Editing a nanobody against a winged helix-turn-helix protein

A tyrosine on a helix, flanked by a glutamate and a leucine, marks the site considered here. The target is a winged helix-turn-helix domain-containing protein from unclassified Spirochaetota, and the binder is a 116-residue nanobody. All structures and binding outcomes are computed, not measured.

Target sequence, possibly a single domain: MSKAAGEDRVVARIAECAETVAGALGEVGEINILRLSEYLGERSALTYQALGWLAHEGRIRYRQSESQVFVSLTEEEKRKHENDKSKRR

Starting nanobody: EVQLVESGGGLVQAGGSLRLSCAASGSIAEFGVMGWYRQAPGKQRVVVASIFGDSFKKYSNSVKGRFTISRDNAKNTVYLQMNSLKPEDTAVYYCWLNRNPEDDYWGQGTQVTVSS

Co-folded model of the target and the binder:
């Protein structure tokens, strides 16, 4: 039935990592982008691509303070995250 | 000013289990990201497990399925349950807490040695 053979594994891993990043941000609010891959135990390159994925989807926002960049979910995405948590009761 | 004290390390046979505890001198309820790092001899310190908020957990691939992180805010303690231990798990294990980007707190470390 499904023709999953030949699916781009790199793109799939980026998308999976993006959902992990969104989940983490929903729990903690704001994270320094340079520490995110470390906290997740993930490769930096994959993590940055996941951030780009989320940014393209309009799901995150950045805050720059001097030489540091922080990332958080948009308000709309925060509301989605909180709704999902209440459904998992 | 939060101080962290790890306990529960030691010598264990391969296939065995240990539970590490990280007791904090103050409340951990405000800490958003908490976790465990390890440093094997001659290696860099690397993350093993992280917990974001109360329930979002992430593990390194080398320990996934074998290790479980948890937090107990009432006891101000973070735990790492380590099952199916392998010699490759031999390291000094450090707990750490982060309240915001600039407030990292580290314990002194506890040795875990897994014999073959």
């Amino acid at each position: 039935m499904s023709k999953a053979a030949g699916e781009d594994r790199v793109v799939a891993r980026i998308a999976e990592c993006a959902e992990t990043v969104a989940g983490a941000l929903g729990e903690v609010g704001e994270i320094n982008i340079l520490r995110l891959s470390e906290y997740l135990g993930e490769r930096s390159a994959l993590t940055y691509q996941a951030l780009g994925w989320l940014a393209h989807e309009g799901r995150i926002r950045y805050r720059q303070s001097e030489s540091q960049v922080f990332v958080s979910l948009t308000e709309e995405e925060k509301r989605k995250h909180e709704n999902d948590k209440s459904k998992r009761r | 000013e939060v101080q962290l004290v790890e306990s529960g390390g030691g010598l264990v046979q391969a296939g065995g289990s240990l539970r590490l505890s990280c007791a904090a001198s103050g409340s951990i309820a405000e800490f958003g990201v908490m976790g465990w790092y390890r440093q094997a001899p001659g290696k860099q310190r690397v993350v093993v497990a992280s917990i974001f908020g109360d329930s979002f957990k992430k593990y390194s691939n080398s320990v996934k399925g074998r290790f479980t992180i948890s937090r107990d805010n009432a006891k101000n303690t973070v735990y790492l349950q380590m099952n199916s231990l392998k010699p490759e798990d031999t390291a000094v294990y450090y707990c750490w807490l982060n309240r915001n980007p600039e407030d990292d707190y580290w314990g002194q470390g506890t040795q875990v040695t897994v014999s073959s």

Numbering is sequential along each chain and follows no antibody scheme. Initially, binder Val33, Phe52 and Trp96 surround target Tyr39, whose backbone hydrogen-bonds to binder Ser50. Framework Tyr37 hydrogen-bonds to target Glu38. Every edit is to the nanobody, and each design is compared with its parent, the best design so far.

The first design puts tyrosine in place of Phe52 and Phe56, and glutamine in place of Gly53, all in CDR2. On the target, Phe52 touches Ala24, Glu27, Val28, Ile31, Tyr39 and Leu40; Phe56 covers Thr20, Gly23, Ala24 and Glu27; Gly53 grazes Glu27 and Val28. In short, predicted binding is far worse. No reliable complex emerges, and the edits' effects cannot be separated.

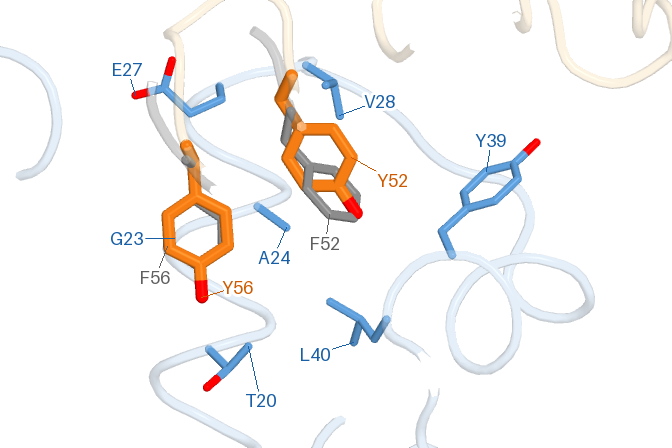
Tyrosine (new, orange) in place of Phe52 and Phe56 (old, gray) is overlaid on the parent's pose, with target residues including Ala24 and Tyr39 in blue. The close-ups each come from a single predicted structure, whose polar contacts are dashed; the text follows the consensus of the predictions, so the two can differ.

The next design has phenylalanine in place of Gly53, beside target Glu27 and Val28. Owing to this edit, the modelled complex weakens greatly. Its arrangement becomes uncertain, perhaps because the loop lacks room for a ring or needs glycine's backbone freedom.

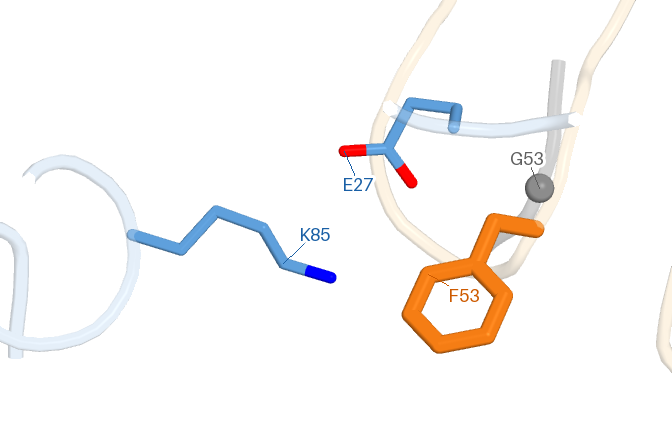
Phenylalanine in place of Gly53 is overlaid near target Glu27 and Lys85.

Arginine in place of Phe56 exchanges the ring lying over target Gly23 and Ala24 for a flexible, charged chain. Relative to the parent, predicted binding deteriorates sharply. No dependable pose remains, suggesting that these small helical residues suit a flat, nonpolar partner.

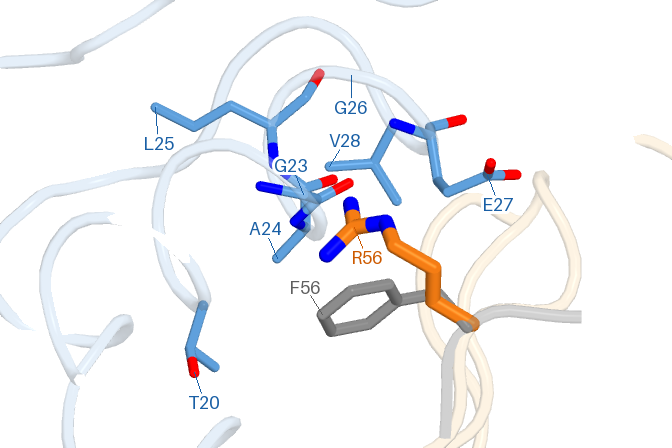
Arginine in place of Phe56 is overlaid near target Gly23, Ala24 and Glu27.

Leucine in place of Val33 accompanies lysine in place of Phe52 and glutamate in place of Ser55. Val33, in CDR1, meets target Val28 and Tyr39, Phe52 fills the adjoining nonpolar patch, and Ser55 brushes target Glu27. The prediction, briefly, is much worse binding. The nanobody has no clear placement; burying lysine's charge is a plausible cause, though not an isolated one.

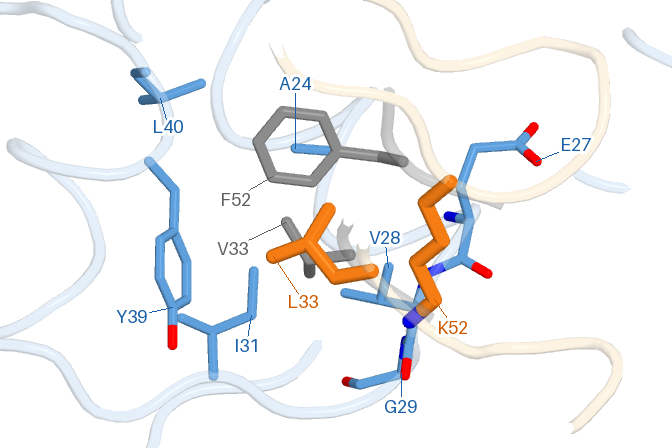
Lysine in place of Phe52 and leucine in place of Val33 are overlaid near target Val28 and Tyr39.

Threonine in place of Pro101 alters a CDR3 residue resting against target Phe70. With this edit, the modelled complex holds about as before, and the parent stays. Threonine makes no lasting contact, so the proline's contribution seems small.

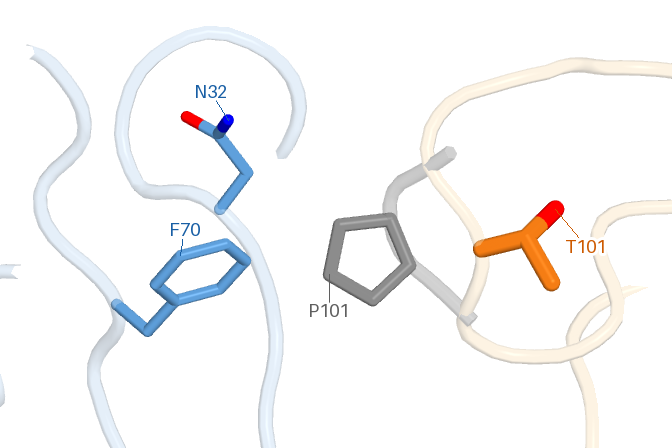
Threonine in place of Pro101 appears with target Asn32 and Phe70.

Isoleucine in place of Val33 enlarges the side chain touching target Val28 and Tyr39. Against the parent, predicted binding improves, and the edit is carried forward. Isoleucine keeps both contacts and reaches target Ile31, probably filling spare nonpolar space. Binder Asn98 and Glu102 also gain hydrogen bonds to target Tyr39 and Gln68, respectively.

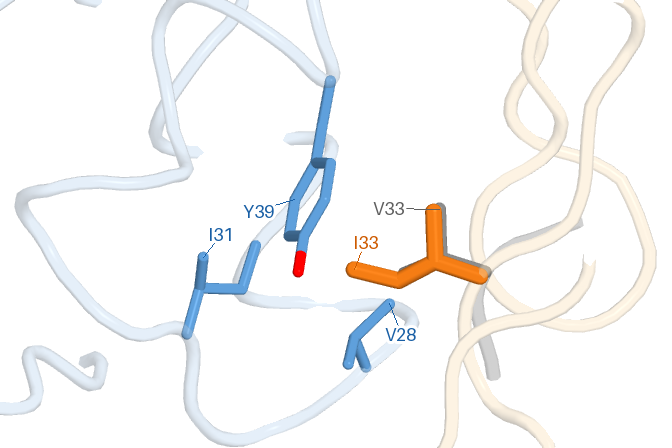
Isoleucine in place of Val33 appears with target Val28, Ile31 and Tyr39.

Another design puts tyrosine in place of Gly53 and Asp54, both skimming target Glu27, and alanine in place of the helix-covering Phe56. In brief, far worse binding is expected. No convincing pose results; added bulk, the lost ring or both could be responsible.

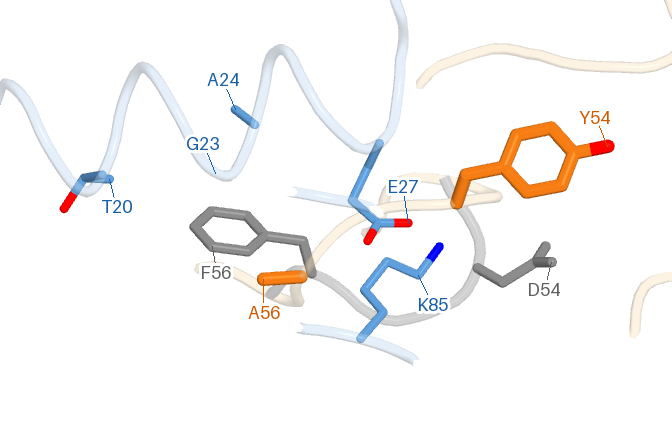
Tyrosine in place of Asp54 and alanine in place of Phe56 are overlaid near target Ala24 and Glu27.

Phenylalanine in place of Gly53, at the edge of target Glu27 and Val28, returns on the Ile33 parent. As a result, the computed complex weakens severely. Placement is again unreliable, so the extra packing nearby apparently cannot compensate.

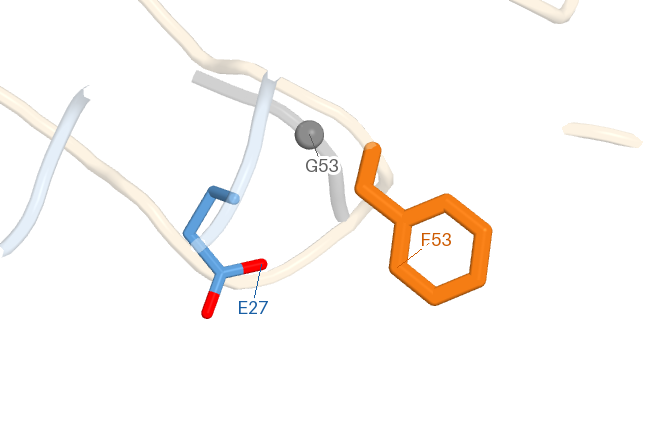
Phenylalanine in place of Gly53 is overlaid near target Glu27.

Arginine in place of Lys58 keeps a positive charge where CDR2 meets target Thr20 and Leu40. Compared with the parent, predicted binding improves, and this design becomes the parent. Arginine retains that packing, hydrogen-bonds to the backbone of target Leu40 and forms a salt bridge with target Glu42. Its longer, forked side chain probably lets it reach both.

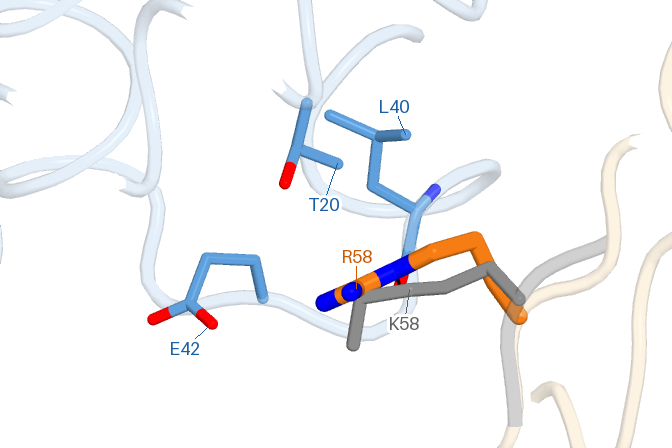
Arginine in place of Lys58 appears with target Thr20, Leu40 and Glu42.

Histidine in place of that Arg58 comes with asparagine in place of Gly53, near target Glu27, and glutamate in place of Asp104, CDR3's salt-bridge partner for target Arg35. The computed verdict is far worse binding. Without a trustworthy structure, losing the glycine and losing arginine's contacts both remain possible causes.

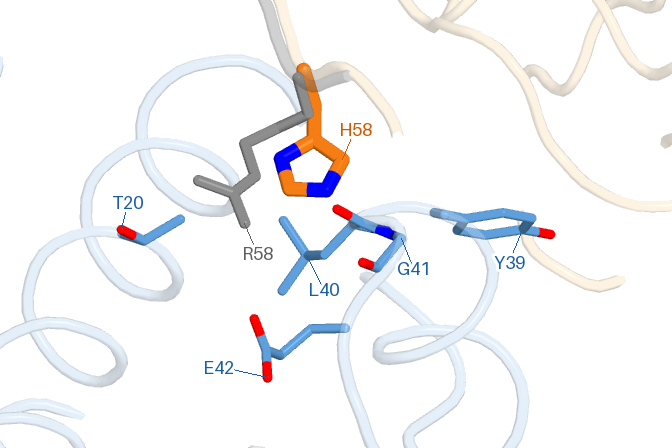
Histidine in place of Arg58 is overlaid near target Leu40 and Glu42.

Threonine in place of Asp104 removes the charge facing target Arg35. Owing to this edit, the modelled complex weakens. Threonine only grazes target Tyr39, and binder Glu102 loses its bond to target Gln68, although framework Val47 now meets target Glu38. The missing salt bridge is the likeliest reason.

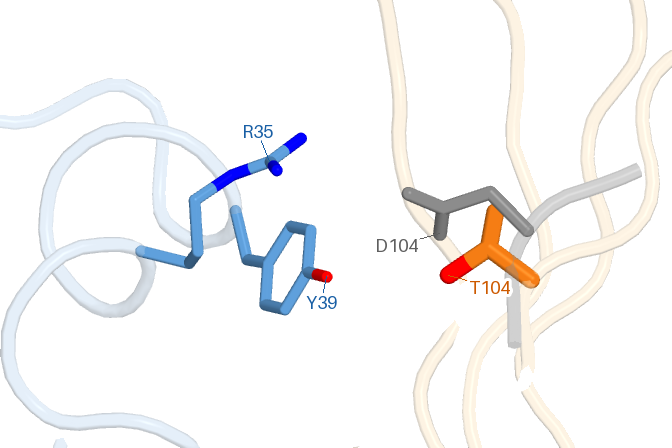
Threonine in place of Asp104 appears with target Arg35 and Tyr39.

Phenylalanine in place of Ile33 joins serine in place of Gly53 and tryptophan in place of Asp104. Ile33 contacts target Val28, Ile31 and Tyr39, Gly53 borders target Glu27, and Asp104 pairs with target Arg35. Relative to the parent, predicted binding falls steeply. No pose is secure; crowding and the lost charge may both contribute.

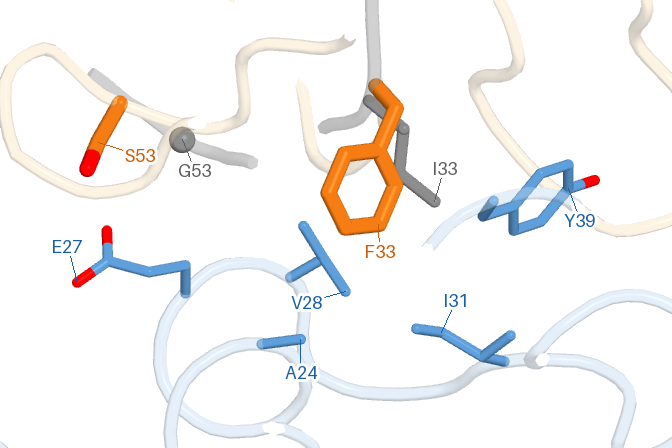
Phenylalanine in place of Ile33 and serine in place of Gly53 are overlaid near target Val28 and Tyr39.

Tyrosine in place of Phe52, now alone, adds a hydroxyl to the ring among target Ala24, Val28, Ile31, Tyr39 and Leu40. In short, much worse binding is predicted. The complex has no settled geometry, suggesting that this pocket offers the hydroxyl too little room or no polar partner.

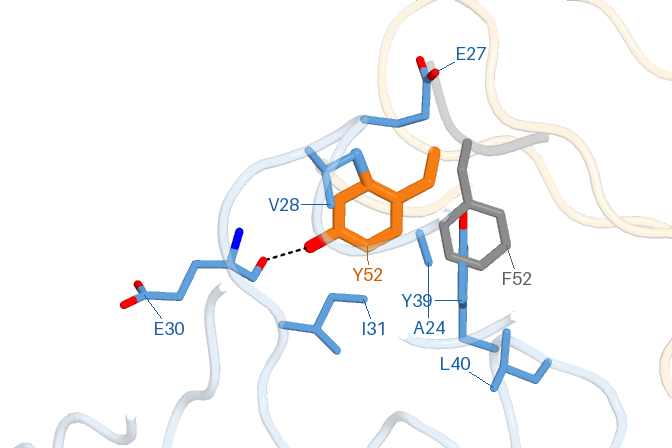
Tyrosine in place of Phe52 is overlaid near target Val28, Ile31 and Leu40.

Leucine in place of Glu102 changes a CDR3 residue that hydrogen-bonds to target Asn32 and Gln68 and leans on target Phe70. With this edit, the modelled complex weakens greatly. No credible pose is found, and leucine's inability to make side-chain polar contacts may be why.

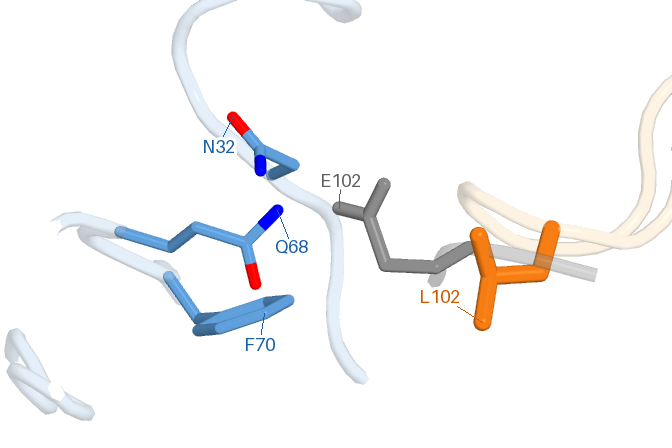
Leucine in place of Glu102 is overlaid near target Asn32, Gln68 and Phe70.

Lysine in place of Gly32 adds a side chain where CDR1 just reaches target Val28. Predicted binding stays about level with the parent, which is retained. Lysine rests on that valine while binder Glu102 loses its bond to target Gln68; these changes may cancel, or both may be minor.

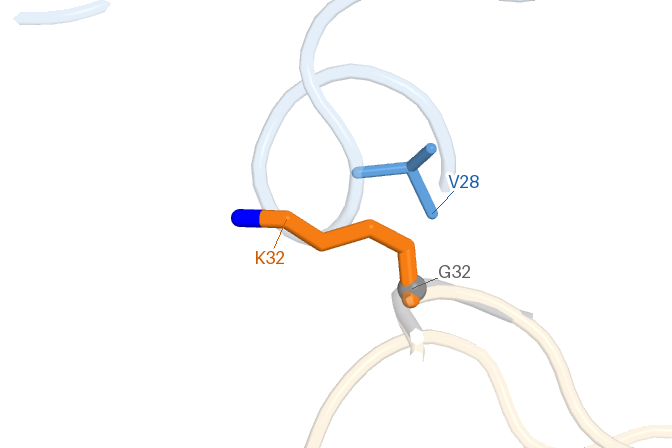
Lysine in place of Gly32 appears with target Val28.

Isoleucine in place of Lys57 is combined with leucine in place of Asn98 and glutamate in place of Asp104. Lys57 has no regular partner, Asn98 lightly touches target Tyr39, and Asp104 pairs with target Arg35. The prediction is better binding, and all three edits are kept. Leu98 packs against target Tyr39, Glu104 preserves the salt bridge, and Pro101 gains contact with target Glu30, while Ile57 stays unengaged. Covering the tyrosine may help, but no edit can be credited individually.

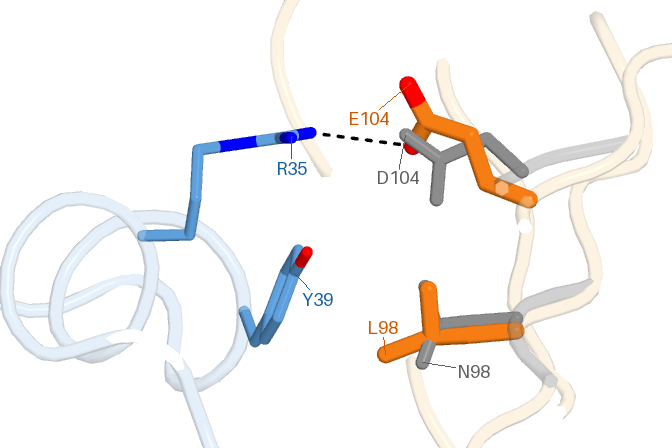
Glutamate in place of Asp104 and leucine in place of Asn98 appear with target Arg35 and Tyr39.

Valine in place of Met34 changes a CDR1 residue with no persistent target contact. Owing to this edit, the modelled complex strengthens, and valine is kept. It also stays off the target, although binder Asn100 gains a hydrogen bond to the backbone of target Glu30. The valine's own contacts do not explain the gain, which may be indirect.

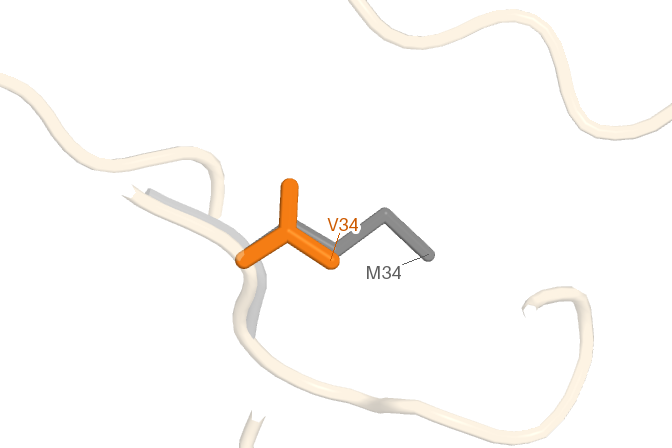
Valine in place of Met34 appears with no target residue near enough to draw.

The best design overall carries Ile33, Val34, Ile57, Arg58, Leu98 and Glu104. Its interface is confidently modelled, and it is predicted to bind far better than the starting nanobody.

Final nanobody: EVQLVESGGGLVQAGGSLRLSCAASGSIAEFGIVGWYRQAPGKQRVVVASIFGDSFIRYSNSVKGRFTISRDNAKNTVYLQMNSLKPEDTAVYYCWLLRNPEDEYWGQGTQVTVSS

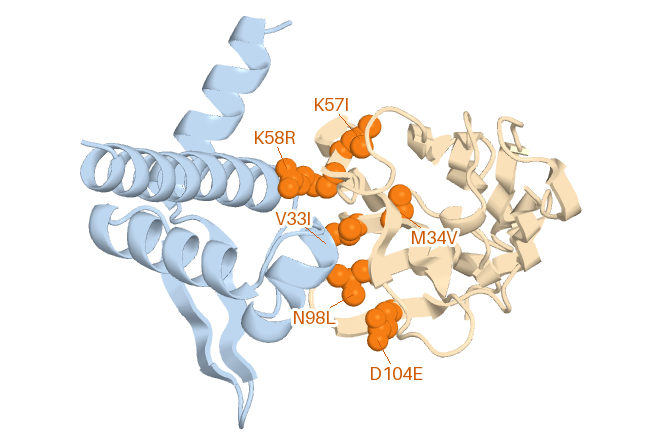
The final complex shows the target in pale blue, the binder in pale orange and the edited side chains as orange spheres.

The predictions favor a binder that surrounds target Tyr39 with nonpolar side chains (Ile33, Phe52, Trp96 and Leu98) and lays Phe56 over target Gly23 and Ala24. Around this core, they favor arginine at 58 for target Leu40 and Glu42, an acid at 104 for target Arg35, and glutamate at 102 near target Phe70, with valine at 34 behind the interface. Binder Tyr37, Ser50 and Asn100 supply hydrogen bonds but, like Trp96, are untested. The predictions argue against tyrosine at 52, arginine at 56, leucine at 102 and losing the charge at 104. They also favor keeping Gly53, since every design replacing it fares far worse, although only phenylalanine is tested there alone.